Student: The target is a bacterial chorismate mutase, with this sequence: MDSLQQFREQLNKIDTELISLLSERFKVIQSISLYKKDYDIPVMQPDRVQEVKSRCSQLGAALDLSEDFVTHLYDLIIREACRIEDRIINENKK

The starting minibinder is: SAEEEFRREVLKAYFRTIASAYRKGLSESEALAVAREYVKKNYGSHPLAMRFLEEAERIWKELGV

This is the structural model for those sequences.
Amino acid sequence: MDSLQQFREQLNKIDTELISLLSERFKVIQSISLYKKDYDIPVMQPDRVQEVKSRCSQLGAALDLSEDFVTHLYDLIIREACRIEDRIINENKK
Amino acid sequence: SAEEEFRREVLKAYFRTIASAYRKGLSESEALAVAREYVKKNYGSHPLAMRFLEEAERIWKELGV
Repeated sequence: MDSLQQFREQLNKIDTELISLLSERFKVIQSISLYKKDYDIPVMQPDRVQEVKSRCSQLGAALDLSEDFVTHLYDLIIREACRIEDRIINENKK
Repeated sequence: SAEEEFRREVLKAYFRTIASAYRKGLSESEALAVAREYVKKNYGSHPLAMRFLEEAERIWKELGV
């Protein structure tokens, strides 16, 4: 069996799991967005964003991931989450 | 119920005031302070207002992104 092919298959499985978890995370964001819309809660929560990034960076460090890498990763994830929230909250205001 | 209707009114007043403060260019910490004072000023005579203010502040702190 080709060792390179085994590594490619392992990465493909891992990538499927990563993308699936991101999809589930954004489904939770959709539920949060509906709650925010019901109570007129603004999308912007800078202190909460900082808390999530700090917690995830500490988790990453404990798992031998670069803190800078995890911070950048969560910048992307939270930016997408905020985009989804803005869309859902303003959907009926076009 | 009348209590639940009042709860919703206080929560919405708190969060709408944060949104208004943001539109004026205030920071999150400033917006939270303005919203807290608004609720105290406009609802503070009601015996449950401080409880619902505290609930709104907890929701804001724990709500995810």

Tutor: Every structure and outcome here is a computed prediction, untested by experiment.

Student: Is predicted binding worse or better with I59->F in the binder?

Tutor: Much worse. I59, in the binder's third helix, rests against target Y35. With phenylalanine there is no reliable bound structure, so the larger, rigid ring may not fit.

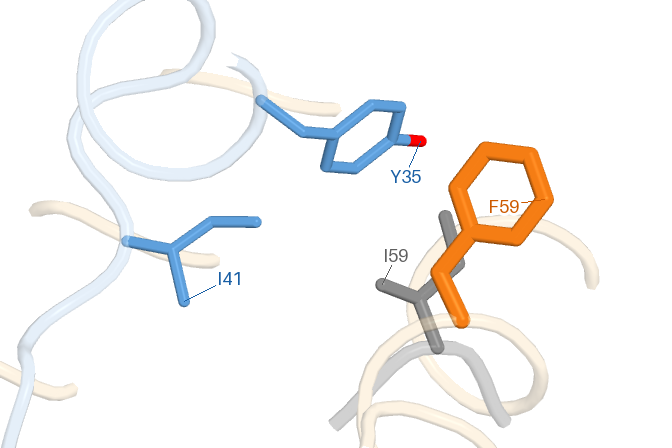
I59->F near target Y35 and I41, with the old side chain gray, the new one orange and target residues blue. These views use one predicted model apiece and draw its polar contacts as dashes; the description keeps to bonds found in a majority of the models.

Student: Where does A19->L + E62->Q stand relative to the parent sequence?

Tutor: Behind it in predicted binding. A19, in the first helix, touches target P42, while E62, in the third, has no lasting contact. The candidate's placement is uncertain. Leucine might crowd the proline, but neither replacement can be blamed separately.

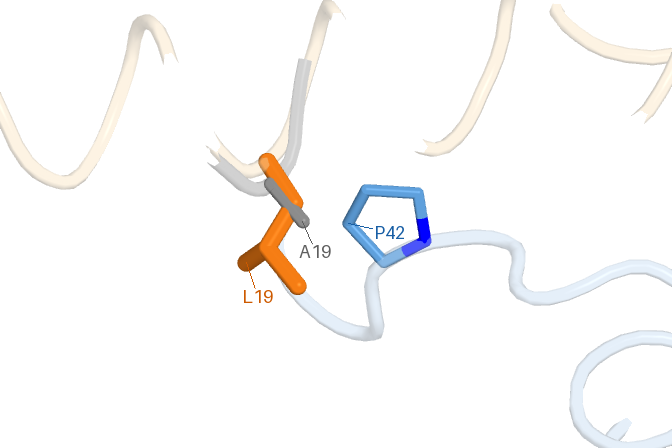
A19->L beside target P42.

Student: Would R8->M strengthen the binder's grip?

Tutor: No, the predicted grip weakens. R8, in the first helix, forms a salt bridge with target D38 and both packs against and hydrogen-bonds to target Y39. Methionine keeps only the packing. Binder R7 also loses its hydrogen bond to Y39, and binder L63 its contact with target I32. A new contact between binder V65 and target V52 apparently cannot compensate.

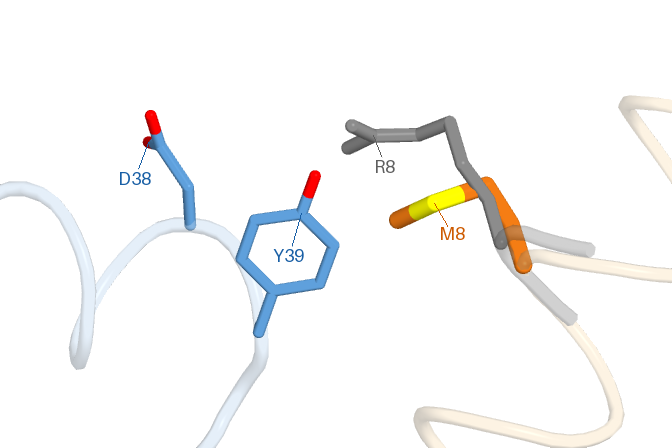
R8->M beside target D38 and Y39.

Student: Is K61->F + L63->T likely to hurt the interaction?

Tutor: No, it is predicted to help, and this candidate becomes the parent sequence. Both positions are in the third helix. Residue 61 only grazes target R48 before, and R48 and E51 after. L63 packs against target I32, Y35, K36 and I41; the smaller threonine keeps I32 and K36, and its backbone hydrogen bond moves from R48 to K36. Meanwhile R48 leaves binder V65 and gains a salt bridge with binder E28. That pairing may help, though this candidate cannot apportion credit between the replacements.

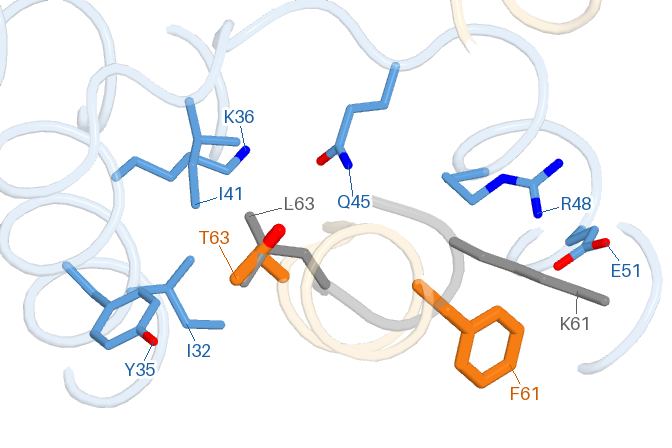
K61->F + L63->T among target residues including I32, K36, R48 and E51.

Student: True or false: I18->L would favor binding.

Tutor: False; it is predicted to disfavor binding strongly. I18, in the first helix, packs against target P42, and leucine leaves no dependable pose. The two are equal in size but branch differently, which suggests that shape matters here.

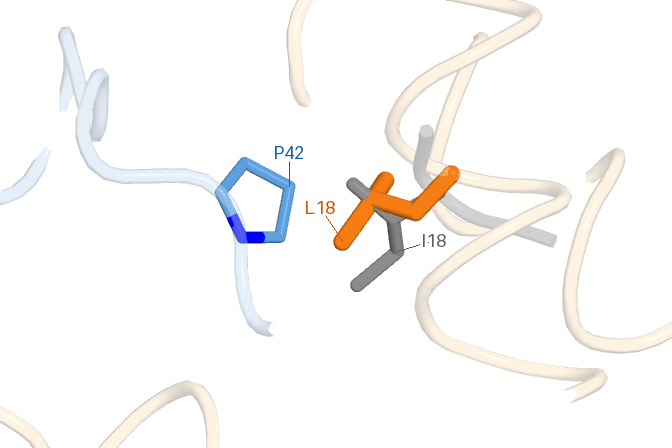
I18->L beside target P42.

Student: Does W60->Y undermine what the parent sequence does well?

Tutor: Yes, severely, in the prediction. From the third helix, W60 spans target I41, P42, Q45 and R48, and its backbone hydrogen-bonds to Q45. The tyrosine candidate cannot be placed with confidence, perhaps because a single ring covers too little of that surface.

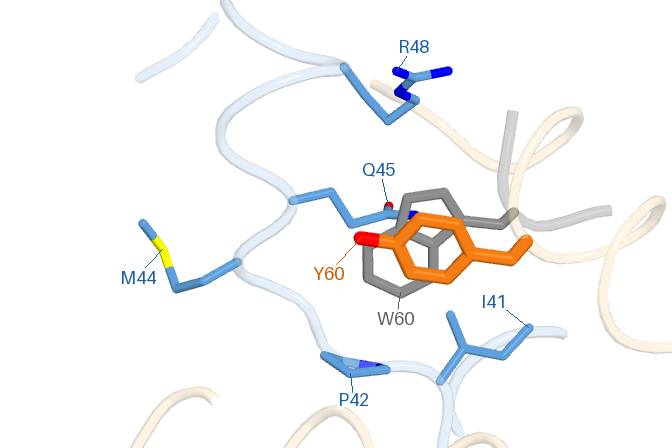
W60->Y near target I41, P42, Q45 and R48.

Student: Is binding worse or better with W60->F?

Tutor: Far worse, as modelled, again without a trustworthy pose. Phenylalanine lacks tyrosine's hydroxyl, so that group alone is unlikely to be the problem. Both lack tryptophan's broad double ring.

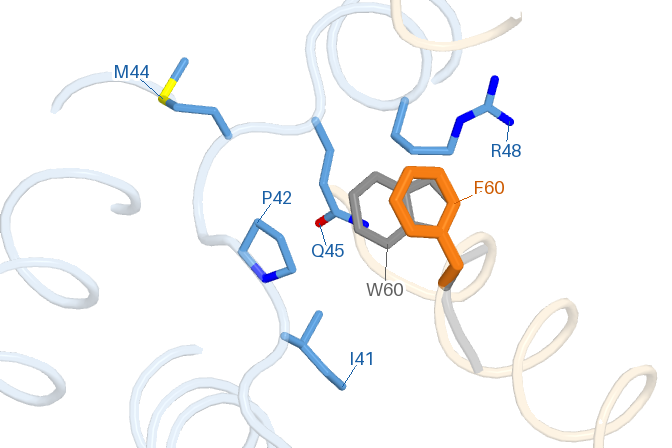
W60->F laid onto the earlier design's pose, near target I41, P42, Q45 and R48.

Student: Where does Y22->I stand against the parent sequence?

Tutor: Far behind in predicted binding. Y22, in the first helix, packs against target P42 and M44 and hydrogen-bonds to the M44 backbone. Isoleucine, shorter and without a hydroxyl, merely brushes M44, and binder I18 loses its hold on P42 too.

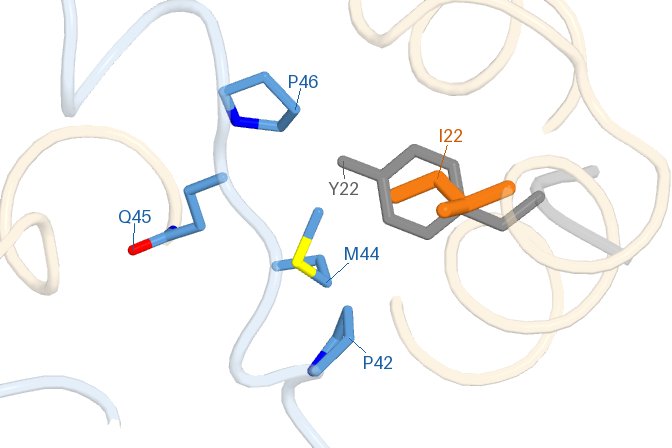
Y22->I near target P42, M44, Q45 and P46.

Student: Would Y22->L + W60->Y strengthen the grip?

Tutor: No, the computed grip weakens greatly, and no convincing pose emerges. Both original rings touch target P42, and leucine cannot supply the hydrogen bond to target M44. Since W60->Y is very damaging alone, this says little about leucine itself.

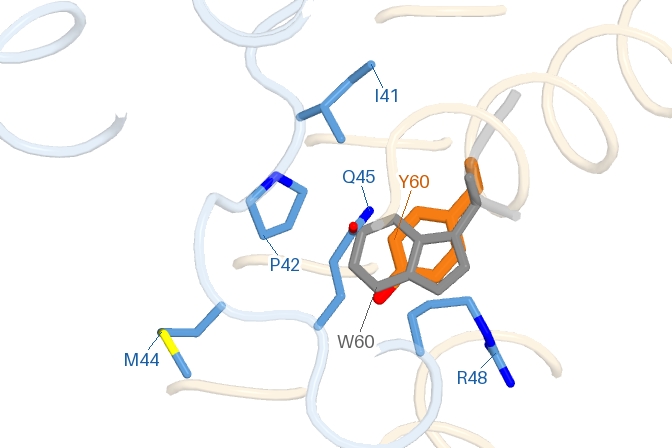
W60->Y near target I41, P42, M44 and Q45.

Student: Is R8->I likely to hurt the interaction?

Tutor: Yes, it likely hurts badly, leaving the binder's position unresolved. Like methionine, isoleucine offers no charge for target D38 and no side-chain hydrogen bond for target Y39. Being short and branched, it may also pack less easily against that ring.

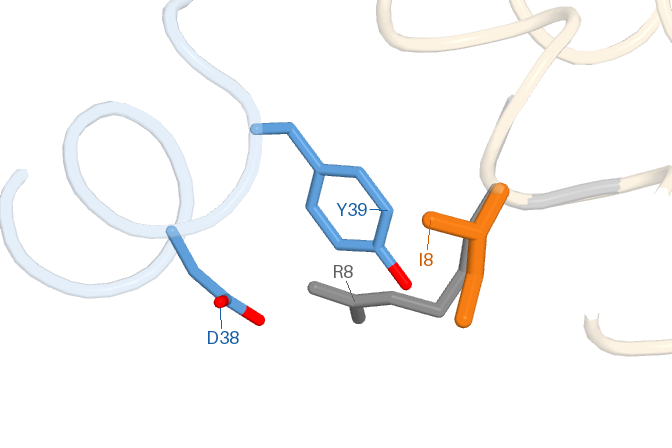
R8->I laid onto the earlier design's pose, beside target D38 and Y39.

Student: True or false: E28->D would favor binding.

Tutor: False; predicted binding falls sharply. E28, in the second helix, packs along target Q45, P46 and D47, hydrogen-bonds to the D47 backbone despite their like charges, and pairs with target R48. Aspartate yields no reliable pose. It keeps the charge but is one carbon shorter, so reach probably matters.

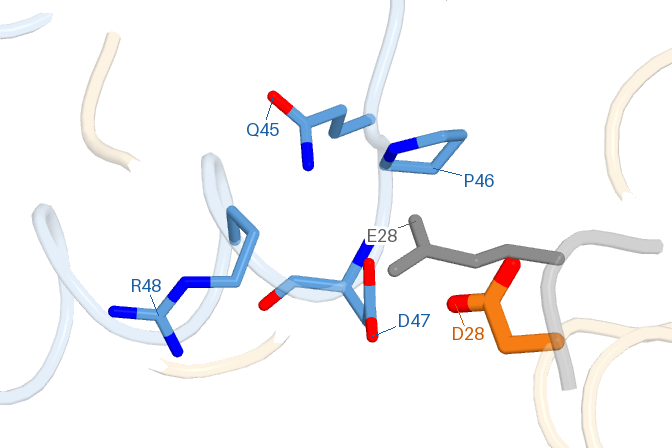
E28->D beside target Q45, P46, D47 and R48.

Student: Does E9->R undermine the parent sequence?

Tutor: No, it improves predicted binding and is carried forward. Neither residue at this first-helix position makes a consistent contact with the target, so the contacts do not explain the gain from reversing the charge.

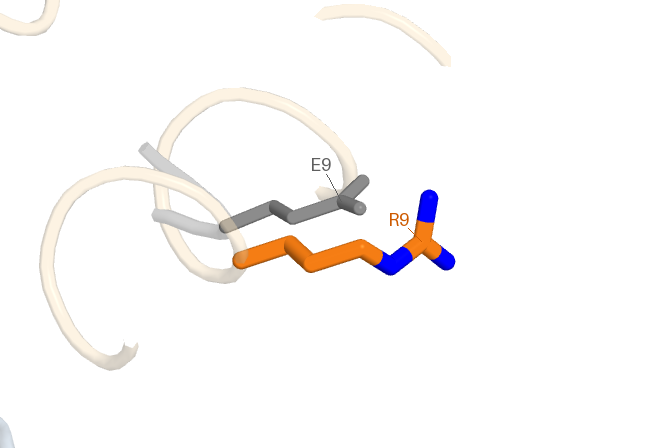
E9->R, with no target residue close enough to be drawn.

Student: Is binding worse or better with E62->L?

Tutor: Better, by prediction, so this is the new parent sequence. The glutamate has no stable contact, whereas leucine just reaches target I32, and binder V65 gains packing against target A81. A nonpolar residue may help the binder's end settle onto this hydrophobic patch, though its direct contact is marginal.

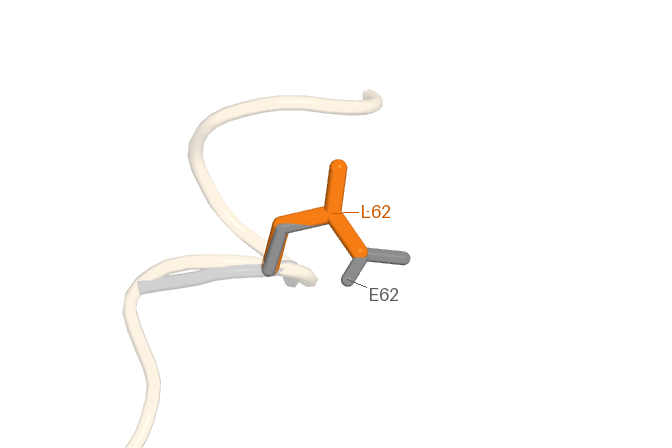
E62->L, with no target residue near enough to be shown.

Student: Where does T63->L stand relative to the parent sequence?

Tutor: Behind it in modelled binding. By now T63 packs against target I32 and K36 and hydrogen-bonds to target Q45 and, through its backbone, K36. Restoring leucine keeps the K36 packing and adds target I41, but loses I32 and both hydrogen bonds, while binder V65 leaves target A81. This isolates position 63 and suggests that a small polar side chain suits it, at least in this background.

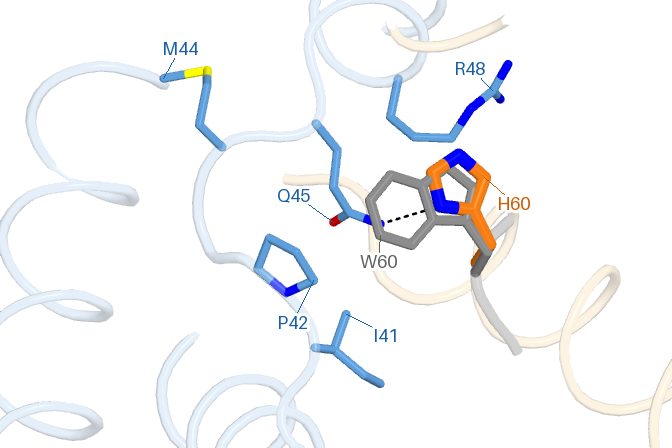
W60->H near target I41, P42, Q45 and R48.

Student: I should also ask about W60->H, which comes before that candidate, from the same parent sequence. Would it strengthen the grip?

Tutor: No, the predicted grip is far weaker. W60 here packs against target I41, P42 and Q45, and histidine gives no credible pose. Its ring can donate a hydrogen bond as tryptophan's can, but is probably too small and polar for this surface.

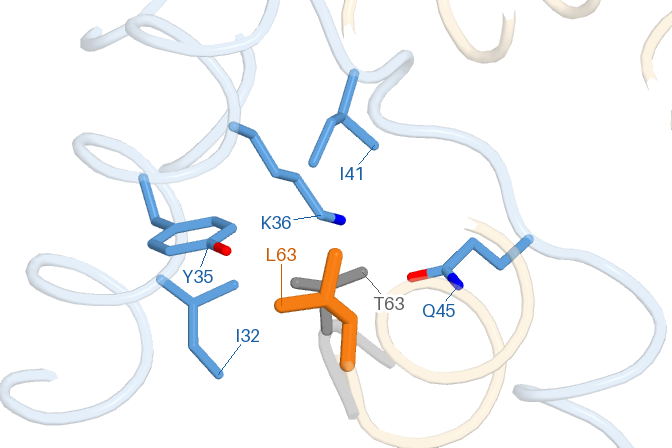
T63->L among target I32, Y35, K36, I41 and Q45.

Student: Is K12->P likely to hurt the interaction?

Tutor: Yes, a large loss is predicted. K12 lies against target Y39, while proline scarcely reaches Y39 and D40. Proline also lacks the backbone NH that a helix needs, so it may distort the first helix, which carries many of the contacts.

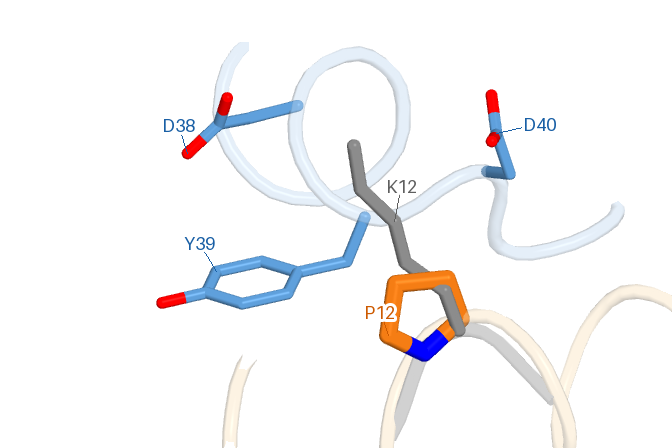
K12->P near target D38, Y39 and D40.

Student: True or false: W60->F would favor binding in the present parent sequence.

Tutor: False; it again strongly disfavors predicted binding. This time there is a pose to inspect. Phenylalanine keeps the packing and backbone hydrogen bond with target Q45 but loses target I41 and P42, and a new backbone hydrogen bond from binder G64 to Q45 does not rescue it. That supports the inference that tryptophan's breadth matters.

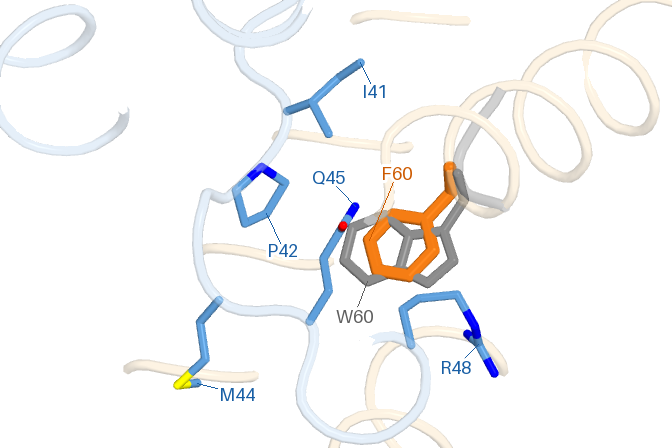
W60->F near target I41, P42, M44 and Q45.

Student: Which design is best overall?

Tutor: The one carrying E9->R + K61->F + E62->L + L63->T. It is predicted to bind far better than the starting design, with a confidently modelled interface. Its sequence is: SAEEEFRRRVLKAYFRTIASAYRKGLSESEALAVAREYVKKNYGSHPLAMRFLEEAERIWFLTGV

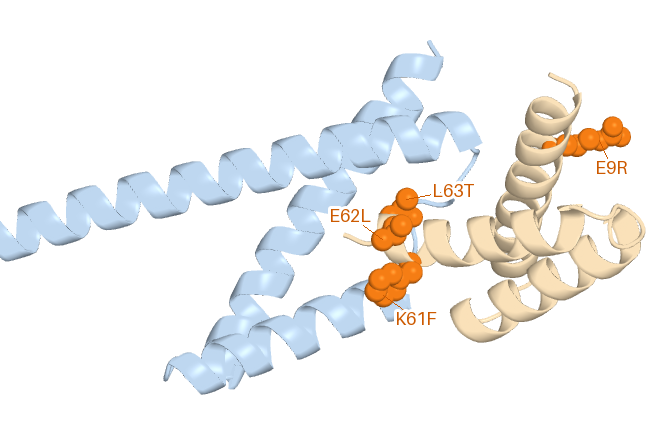
The final complex, with the target pale blue, the binder pale orange and side chains that differ from the start as orange spheres.

Student: What does this target want from a binder?

Tutor: The predictions favor close-fitting coverage of the target's loop from D40 to Q45. Binder W60 supplies a broad ring across I41, P42 and Q45, I18 a branched contact with P42, and Y22 both packing and a hydrogen bond to the M44 backbone. Binder F15 and R16 also contact this loop, though neither is varied.

On either side, they favor long charged side chains: binder R8 for target D38 and Y39, and binder E28 for target R48 and the D47 backbone. They also favor K12 against target Y39, isoleucine at 59 against target Y35, and threonine at 63 near target K36 and Q45. Leucine at 62 and arginine at 9 are preferred for less clear reasons.

They argue against smaller rings at 60, aliphatic replacements at 8 or 22, a shorter acid at 28, phenylalanine at 59 and proline at 12. Even the conservative change to leucine at 18 is predicted to cost much of the binding.